Editing an antibody against a bacteriophage protein

The starting design is an antibody Fv, a pair of heavy and light variable domains, set against a bacteriophage protein from Burkholderiaceae. The target sequence may represent just one domain of that protein.

Target: MKAIVEQDLKEAAIAGTIKDFIIEEVEGGFILLTIFARSNVEHVLYTQRKRARTWVNVNSLLEFIVQYKPELPEVRVRLIRRSNN

Starting design: VH: EVQLVESGGGLVQPGGSLRLSCAASGFTVSRYPMHWVRQAPGKGLEWVAYIRTRHGYTDYADSVKGRFTISADTSKNTAYLQMNSLRAEDTAVYYCARVLDESPSYLLGFLAYWGQGTLVTVSS VL: DIQMTQSPSSLSASVGDRVTITCRASQDVIFLLAWYQQKPGKAPKLLIYSADTLQSGVPSRFSGSGSGTDFTLTISSLQPEDFATYYCQQSASLPWTFGQGTKVEIK

Predicted structure:
């Protein structure tokens, strides 16, 4: 796992190197993980305020994803465990 | 008040096994990534493993991958490090640690809370 | 893996001195850098996180600066309780890595 900022995502979109996205549920919303063409390393999107960017509304996150890779056929969602085990 | 108390350290022969425990109080381990960091005598700090307890994902330093297993028991509010196939170079003080807060901002982790450590000695 | 290199490895200073410790990352860590203080026989204590943010309860004589690959810890006026070993740590990429440490000794 590695941290990136949106400028890295913009540069990757221009270069055509975004391979996939993963939406991960966290406390209070969702974060975005990006996979680039050369690696399976998951990159967490951070803000300029030094924290992982969090969406409360998953539809807004889907619109963000479409902005950067509009032809992506599917996105995996990782959910918080609901079990005590 | 956040507290972490490690236990389970001791003297063990090479190839042996040991399980470390990290009993937590003042927070629930189900909400925070938990870490193990070790320090060989007279040496620096080495990150060993973490568990993202909210999702159950784990990762390990290459030096321990395949030999060590991190886990958590939310009912006991305790994290564990199962150490197998121990080697002399695993001799260290083992600290458990918790990230600064449960915010996604620190998902990758700054270690704000540390236990006092438990010594593991691997010697013939 | 991202290698963290601290400079100097050790230094001697007097009470009241301004002390500067540097940390260099082998790759860009943006601002995901922490500084820890460790005294003999004790666990590390978080001083600075996110490169420049002071942890609660840490004296204001400690400060951090930098971004990307070059970072600095500064103690503006060294106190007797500040003689310790200092570590930087990156949390931008797994595995998380620490610098080798800087020992600050009494002159």
């Amino acid at each position: 796992m590695k941290a990136i900022v949106e400028q890295d995502l913009k540069e990757a979109a221009i270069a055509g190197t975004i391979k996939d996205f993963i939406i991960e549920e966290v406390e209070g919303g969702f974060i975005l993980l990006t996979i680039f063409a050369r690696s399976n390393v998951e990159h967490v999107l951070y803000t300029q305020r030094k924290r992982a960017r969090t969406w409360v509304n998953v539809n807004s996150l889907l619109e963000f994803i479409v902005q950067y890779k509009p032809e992506l056929p599917e996105v995996r969602v990782r959910l918080i465990r609901r079990s005590n085990n | 008040e956040v507290q972490l108390v490690e236990s389970g350290g001791g003297l063990v022969q090479p190839g042996g096994s040991l399980r470390l425990s990290c009993a937590a109080s003042g927070f629930t381990v189900s909400r925070y990534p938990m870490h193990w960091v070790r320090q060989a005598p007279g040496k620096g700090l080495e990150w060993v493993a973490y568990i993202r307890t909210r999702h159950g994902y784990t990762d390990y330093a290459d030096s321990v991958k395949g030999r060590f297993t991190i886990s958590a028991d939310t009912s006991k509010n305790t994290a564990y490090l199962q150490m197998n196939s121990l080697r002399a170079e695993d001799t260290a003080v083992y600290y458990c640690a918790r990230v600064l807060d449960e915010s996604p901002s620190y998902l990758l982790g700054f270690l704000a809370y540390w236990g006092q450590g438990t010594l593991v000695t691997v010697s013939s | 893996d991202i290698q963290m290199t601290q400079s100097p490895s050790s230094l001697s200073a007097s009470v009241g001195d301004r002390v500067t410790i540097t940390c260099r990352a082998s790759q860009d860590v943006i601002f995901l850098l922490a500084w820890y203080q460790q005294k003999p026989g004790k666990a590390p204590k978080l001083l600075i996180y996110s490169a420049d943010t002071l942890q609660s309860g840490v004296p204001s004589r400690f400060s951090g600066s930098g971004s990307g690959t070059d970072f600095t810890l500064t103690i503006s006026s060294l106190q007797p309780e500040d003689f310790a070993t200092y570590y930087c740590q990156q949390s931008a990429s797994l595995p998380w890595t620490f610098g080798q440490g800087t020992k600050v000794e009494i002159k």

Residues are numbered sequentially along each chain, not by an antibody scheme. Every structure and effect on binding here is a model's prediction, presumably a reasonable guess, and none has been measured.

The heavy chain meets a charged part of the target. Heavy Arg31 and Arg54 form salt bridges with target Glu27, heavy Arg52 pairs with target Glu24, and heavy His55 hydrogen-bonds to the backbone of target Glu25. The light chain lies along the target's N-terminus, where light Ala92 and Leu94 make backbone hydrogen bonds, and also covers target Tyr46 and Lys50. Each step tries one edit on the reference, meaning the best design so far.

1. What happens when light Asp52 loses its charge? This CDR-L2 residue forms a salt bridge with target Lys50, and D52S shortens it to a neutral serine. Predicted binding is about the same, so the reference stands. The serine hydrogen-bonds to that lysine, which suggests that a neutral polar partner can serve here about as well as an acid.

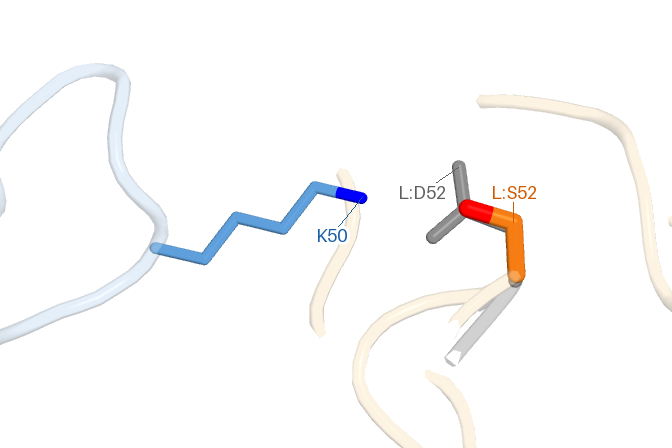
Light D52S beside target Lys50, with the old side chain in gray, the new one in orange and the target in blue. These views use one predicted model apiece and draw its polar contacts as dashes; only those that persist from model to model count as bonds in the text.

2. How does tyrosine compare with proline at heavy 104? In CDR-H3, Pro104 only grazes target Val26, Glu27, Ala52 and Thr54. The P104Y variant is a better predicted binder and becomes the reference. Tyr104 itself makes little contact, but heavy Tyr106 now hydrogen-bonds to target Glu24 and rests against target Ile31 and Val44, while heavy Leu108 leaves target Tyr46. The benefit is probably indirect, with the new residue favoring a loop shape that seats Tyr106.

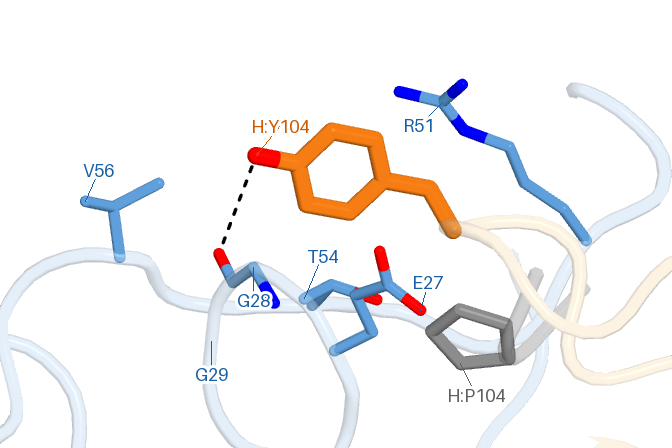
Heavy P104Y near target Glu27, Arg51 and Thr54, with the old binder laid onto the new pose.

3. Can leucine stand in for light Phe31? The CDR-L1 ring lies against target Tyr46 and Lys50, and F31L keeps the position hydrophobic without being aromatic. The edit is expected to reduce affinity and is dropped. Leucine still reaches Lys50 but not Tyr46, and heavy Tyr106 loses its newly gained contacts. A broad, flat ring seems better able to span both target residues.

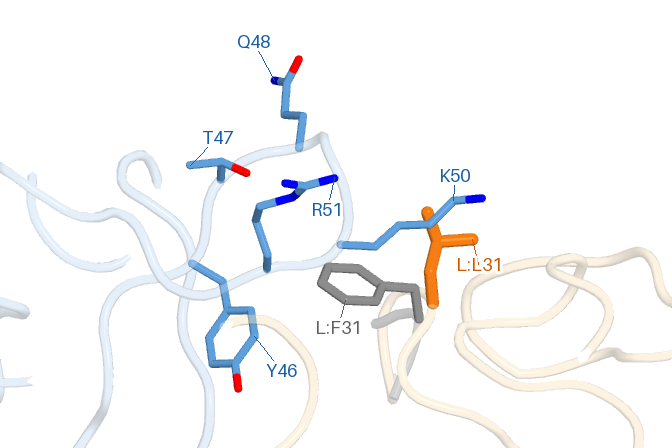
Light F31L with target Tyr46, Lys50 and their neighbors.

4. What does trimming heavy Tyr106 do? Besides its hydrogen bond to target Glu24, it nestles among target Val26, Ile31, Val44 and Ala52, and its backbone bonds to target Tyr46. Y106A gives a poorer predicted binder and is set aside. Alanine merely brushes Tyr46 and Ala52, presumably because a methyl group cannot cover the hydrophobic patch that the ring did.

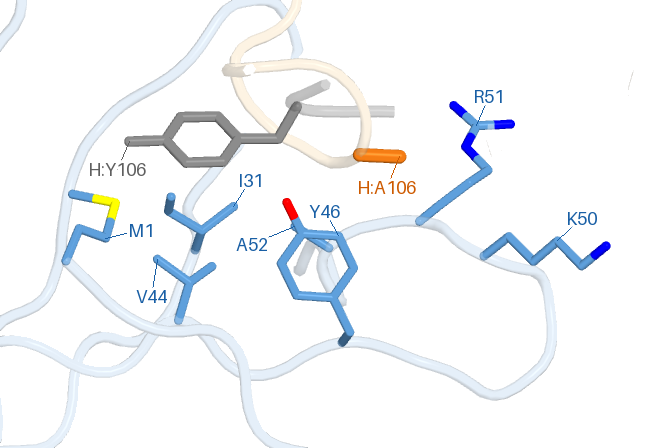
Heavy Y106A with target Ile31, Val44, Tyr46 and Ala52.

5. And glutamine in the same place? Heavy Y106Q replaces the ring that covers this patch and bonds to target Glu24 with a flexible, polar side chain. This too is expected to reduce affinity, and Tyr106 stays. Glutamine makes only glancing contact with target Glu24 and Val26. Taken with alanine, it suggests that length and hydrogen-bonding ability cannot substitute for the ring's nonpolar surface.

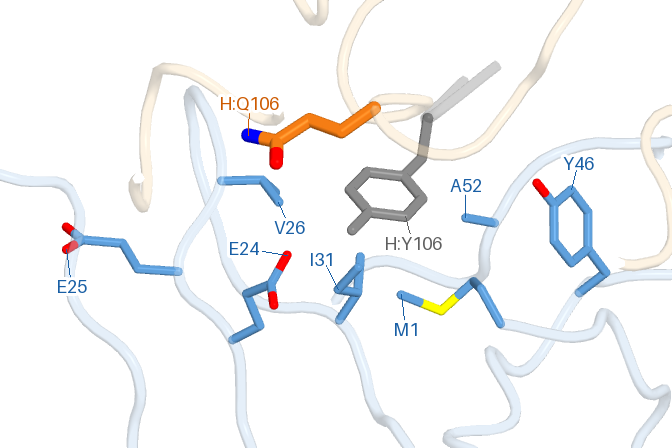
Heavy Y106Q near target Glu24, Val26 and Ile31.

6. Does the size of heavy 104 matter? Tyr104 just skims target Glu27, Arg51 and Thr54, and Y104T swaps it for a small, branched residue. The result is a poorer predicted binder, so tyrosine remains. Threonine grazes only Arg51, and heavy Tyr106 slips off target Ile31 and Val44. Since both proline and threonine trail tyrosine, the large ring may itself help arrange the loop; simply removing proline does not appear to be the whole story.

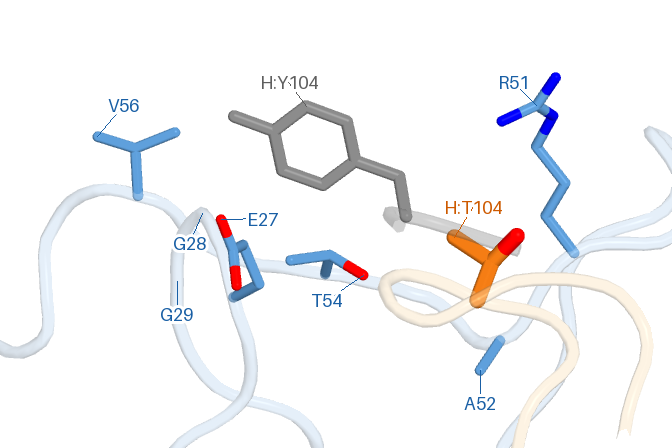
Heavy Y104T near target Glu27, Arg51 and Thr54.

7. What about an edit at the rim? Heavy Ser30, in CDR-H1, lightly touches Asn84 and Asn85 at the end of the target chain. S30N is expected to reduce affinity and is not kept. The asparagine finds no lasting partner, and heavy Tyr106 loses its contacts with target Val44, Tyr46 and Ala52. Why a rim edit should disturb another loop is not clear from the contacts.

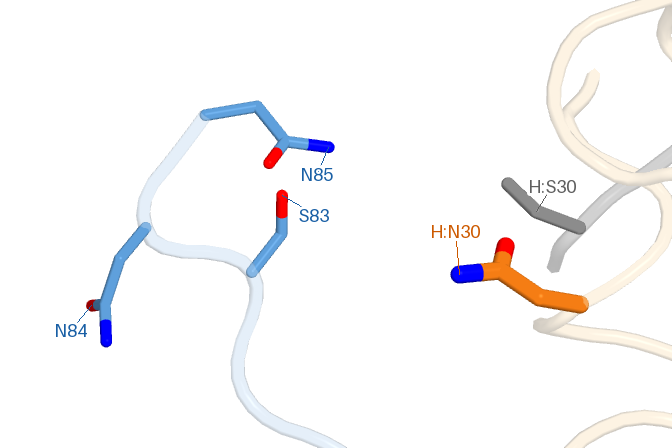
Heavy S30N beside target Ser83, Asn84 and Asn85.

8. How does an acid fare at light 32? Leu32 of CDR-L1 sits against target Tyr46, and L32D puts a negative charge there. The variant is a much poorer predicted binder and is discarded. The model cannot place it on the target with any certainty, so there are no new contacts to read. A likely cause is that aspartate must shed water to sit against the ring, while offering little nonpolar surface in return.

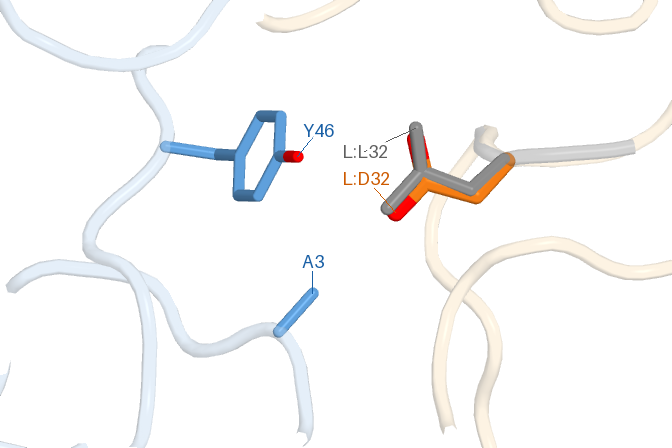
Light L32D with target Ala3 and Tyr46, the variant laid onto the earlier design's pose.

9. What does glycine do within CDR-H3? Heavy Ser103 has no consistent contact with the target, and S103G removes its side chain. The edit is expected to reduce affinity, leaving the reference unchanged. Glycine also stays clear of the target, but heavy Tyr106 loses its hold on target Val44, Tyr46 and Ala52, while heavy Leu107 and Leu108 pick up contacts. Extra backbone freedom may let the loop settle into a less favorable shape.

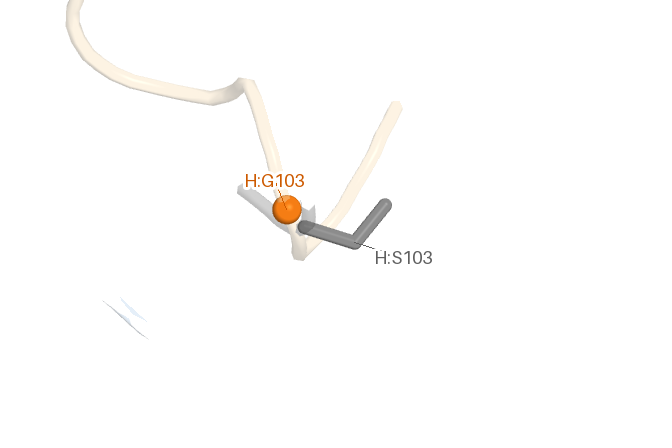
Heavy S103G, with no target residue close enough to be drawn.

10. How does a ring do at the target's N-terminus? Light Leu94, in CDR-L3, leans on target Met1 and shares a backbone hydrogen bond with it. L94Y makes a poorer predicted binder and goes no further. Tyrosine keeps both interactions, and heavy Leu108 gains contacts, but heavy Arg54 loses its backbone bond to target Arg81 and heavy Tyr106 parts from target Glu24 and Ile31. The added bulk may shift the whole fit at the heavy chain's expense.

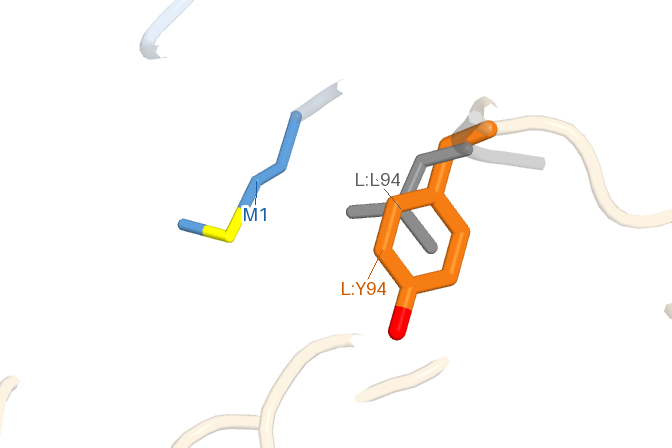
Light L94Y next to target Met1.

11. What about a larger hydrophobic residue at light 32? L32W exchanges the leucine against target Tyr46 for tryptophan. It is expected to reduce affinity sharply, and leucine stays. As with aspartate, no reliable bound arrangement emerges. Tryptophan may simply be too big, and together the two edits suggest a snug site that needs both nonpolar character and moderate size.

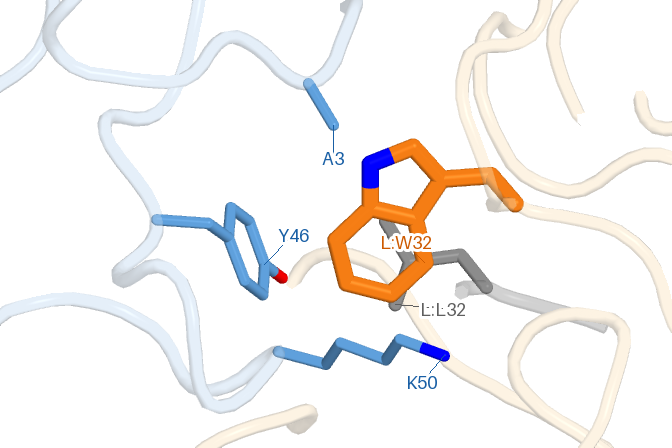
Light L32W with target Ala3, Tyr46 and Lys50.

12. What happens when arginine faces arginine? Heavy Tyr57, in CDR-H2, lies against target Arg78 and hydrogen-bonds to it. Y57R is expected to enhance affinity and is carried forward as the reference. Arg57 still lies against Arg78 despite their shared charge. Meanwhile heavy Arg52 is no longer close to Arg78, and heavy His55 gains contact with target Ile80. Arginines can stack their flat ends, and the neighboring shifts may help, but the contacts do not fully explain the gain.

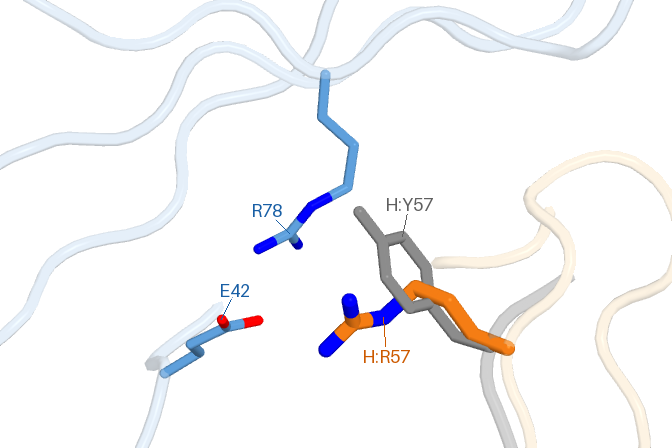
Heavy Y57R with target Glu42 and Arg78.

13. How does a polar residue fare at heavy 107? Leu107 of CDR-H3 makes no regular contact with the target. With L107Q, the design is a poorer predicted binder, so the edit is dropped. Glutamine only brushes target Lys50, and no other contact changes. That leaves the loss unexplained, though leucine might support the loop from within the antibody.

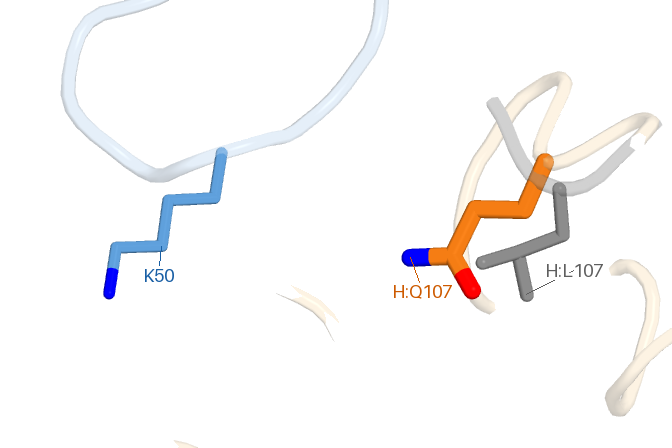
Heavy L107Q near target Lys50.

14. What does another acid near target Lys50 do? Light Ser50, in CDR-L2, rests against that lysine, and S50E makes it longer and negative. The edit is expected to reduce affinity greatly and is rejected. Glutamate touches the lysine and makes a backbone hydrogen bond to it, but forms no salt bridge, and light Ile30 loses target Tyr46. The charge may be partly buried without a partner, or crowded by light Asp52, although the contacts hardly account for so large a drop.

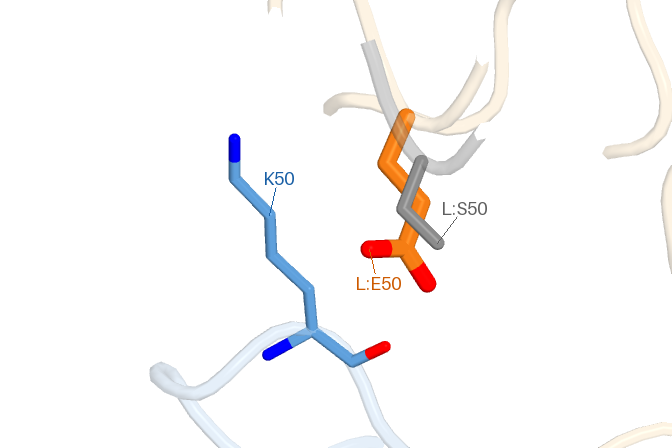
Light S50E beside target Lys50.

15. Does a longer side chain matter at light 93? Ser93 of CDR-L3 touches target Lys2, and S93M replaces it with methionine. Predicted affinity is essentially unchanged, and the reference keeps its serine. Methionine touches the same lysine and adds nothing new. This stretch probably depends more on the backbone bonds on either side than on this side chain.

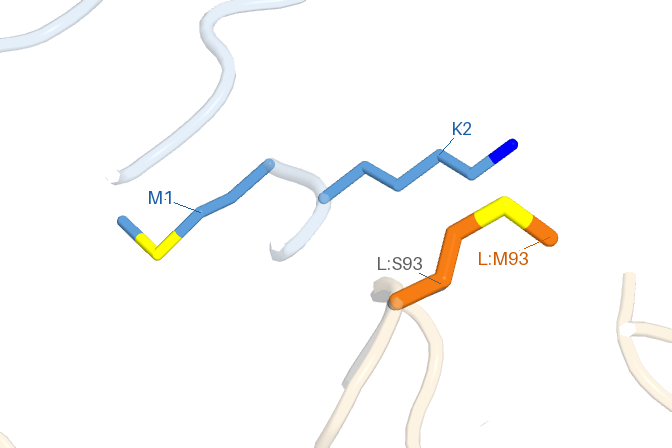
Light S93M with target Met1 and Lys2.

16. What does a hydroxyl do on light Phe31? F31Y keeps the ring that spans target Tyr46 and Lys50 and gives it a polar tip. The variant is a better predicted binder and takes over as the reference. Tyrosine preserves both contacts, adds one with target Thr47, and hydrogen-bonds to the backbone of target Thr47 and Arg51. The ring seems to hold the hydroxyl just where this target loop can use it, consistent with the predicted order of tyrosine, then phenylalanine, then leucine.

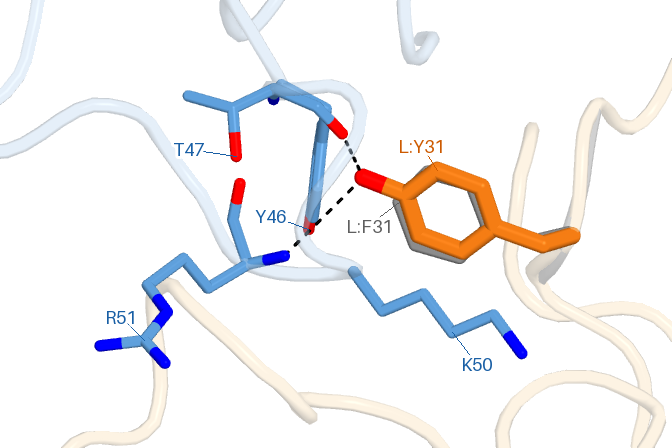
Light F31Y with target Tyr46, Thr47, Lys50 and Arg51.

17. What happens when heavy Arg52 loses its charge? This CDR-H2 residue forms a salt bridge with target Glu24, and R52T makes it short and neutral. The edit is expected to reduce affinity, so arginine stays. Threonine has no lasting contact with the target, and the lost bridge is the likely cause. Unlike the serine in step 1, this replacement offers no hydrogen bond in compensation.

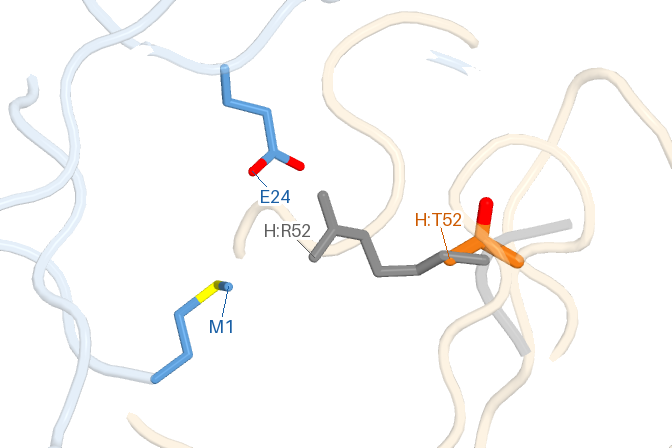
Heavy R52T with target Met1 and Glu24.

The best design is the reference from step 16, carrying heavy P104Y, heavy Y57R and light F31Y. It is a far better predicted binder than the start, though the model is only moderately sure of its interface. In this complex, heavy Tyr106 touches target Ala52 and hydrogen-bonds to target Thr54 and, through its backbone, to target Tyr46, so its exact partners vary between designs.

Final design: VH: EVQLVESGGGLVQPGGSLRLSCAASGFTVSRYPMHWVRQAPGKGLEWVAYIRTRHGRTDYADSVKGRFTISADTSKNTAYLQMNSLRAEDTAVYYCARVLDESYSYLLGFLAYWGQGTLVTVSS VL: DIQMTQSPSSLSASVGDRVTITCRASQDVIYLLAWYQQKPGKAPKLLIYSADTLQSGVPSRFSGSGSGTDFTLTISSLQPEDFATYYCQQSASLPWTFGQGTKVEIK

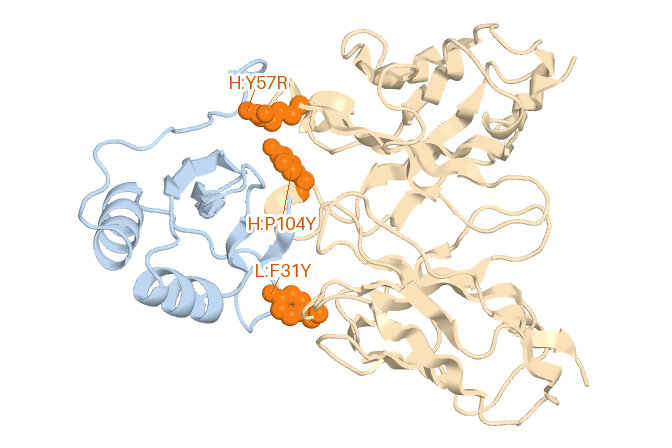
The whole final complex, with the target in pale blue, the binder in pale orange and the side chains that differ from the start as orange spheres.

So what does this target want? Around target Tyr46 and the loop that follows it, the predictions favor tyrosine at light 31, a mid-sized hydrophobic leucine at light 32 and a small serine at light 50. In CDR-H3 they favor tyrosine at heavy 106 for direct contact, and tyrosine at heavy 104, apparently to position it. They also favor arginine at heavy 52 to reach target Glu24, and arginine over tyrosine at heavy 57. Heavy Arg31 and Arg54, never edited, pair with target Glu27, while light Ala92 and Leu94 hold the target's N-terminus through their backbones.

Light 52 tolerates serine, and light 93 tolerates methionine. The predictions argue most strongly against aspartate or tryptophan at light 32 and glutamate at light 50. They also disfavor removing the rings at light 31 and heavy 104 and 106, putting tyrosine at light 94, and assuming that heavy 30, 103 and 107 are free to change because they make so little contact with the target.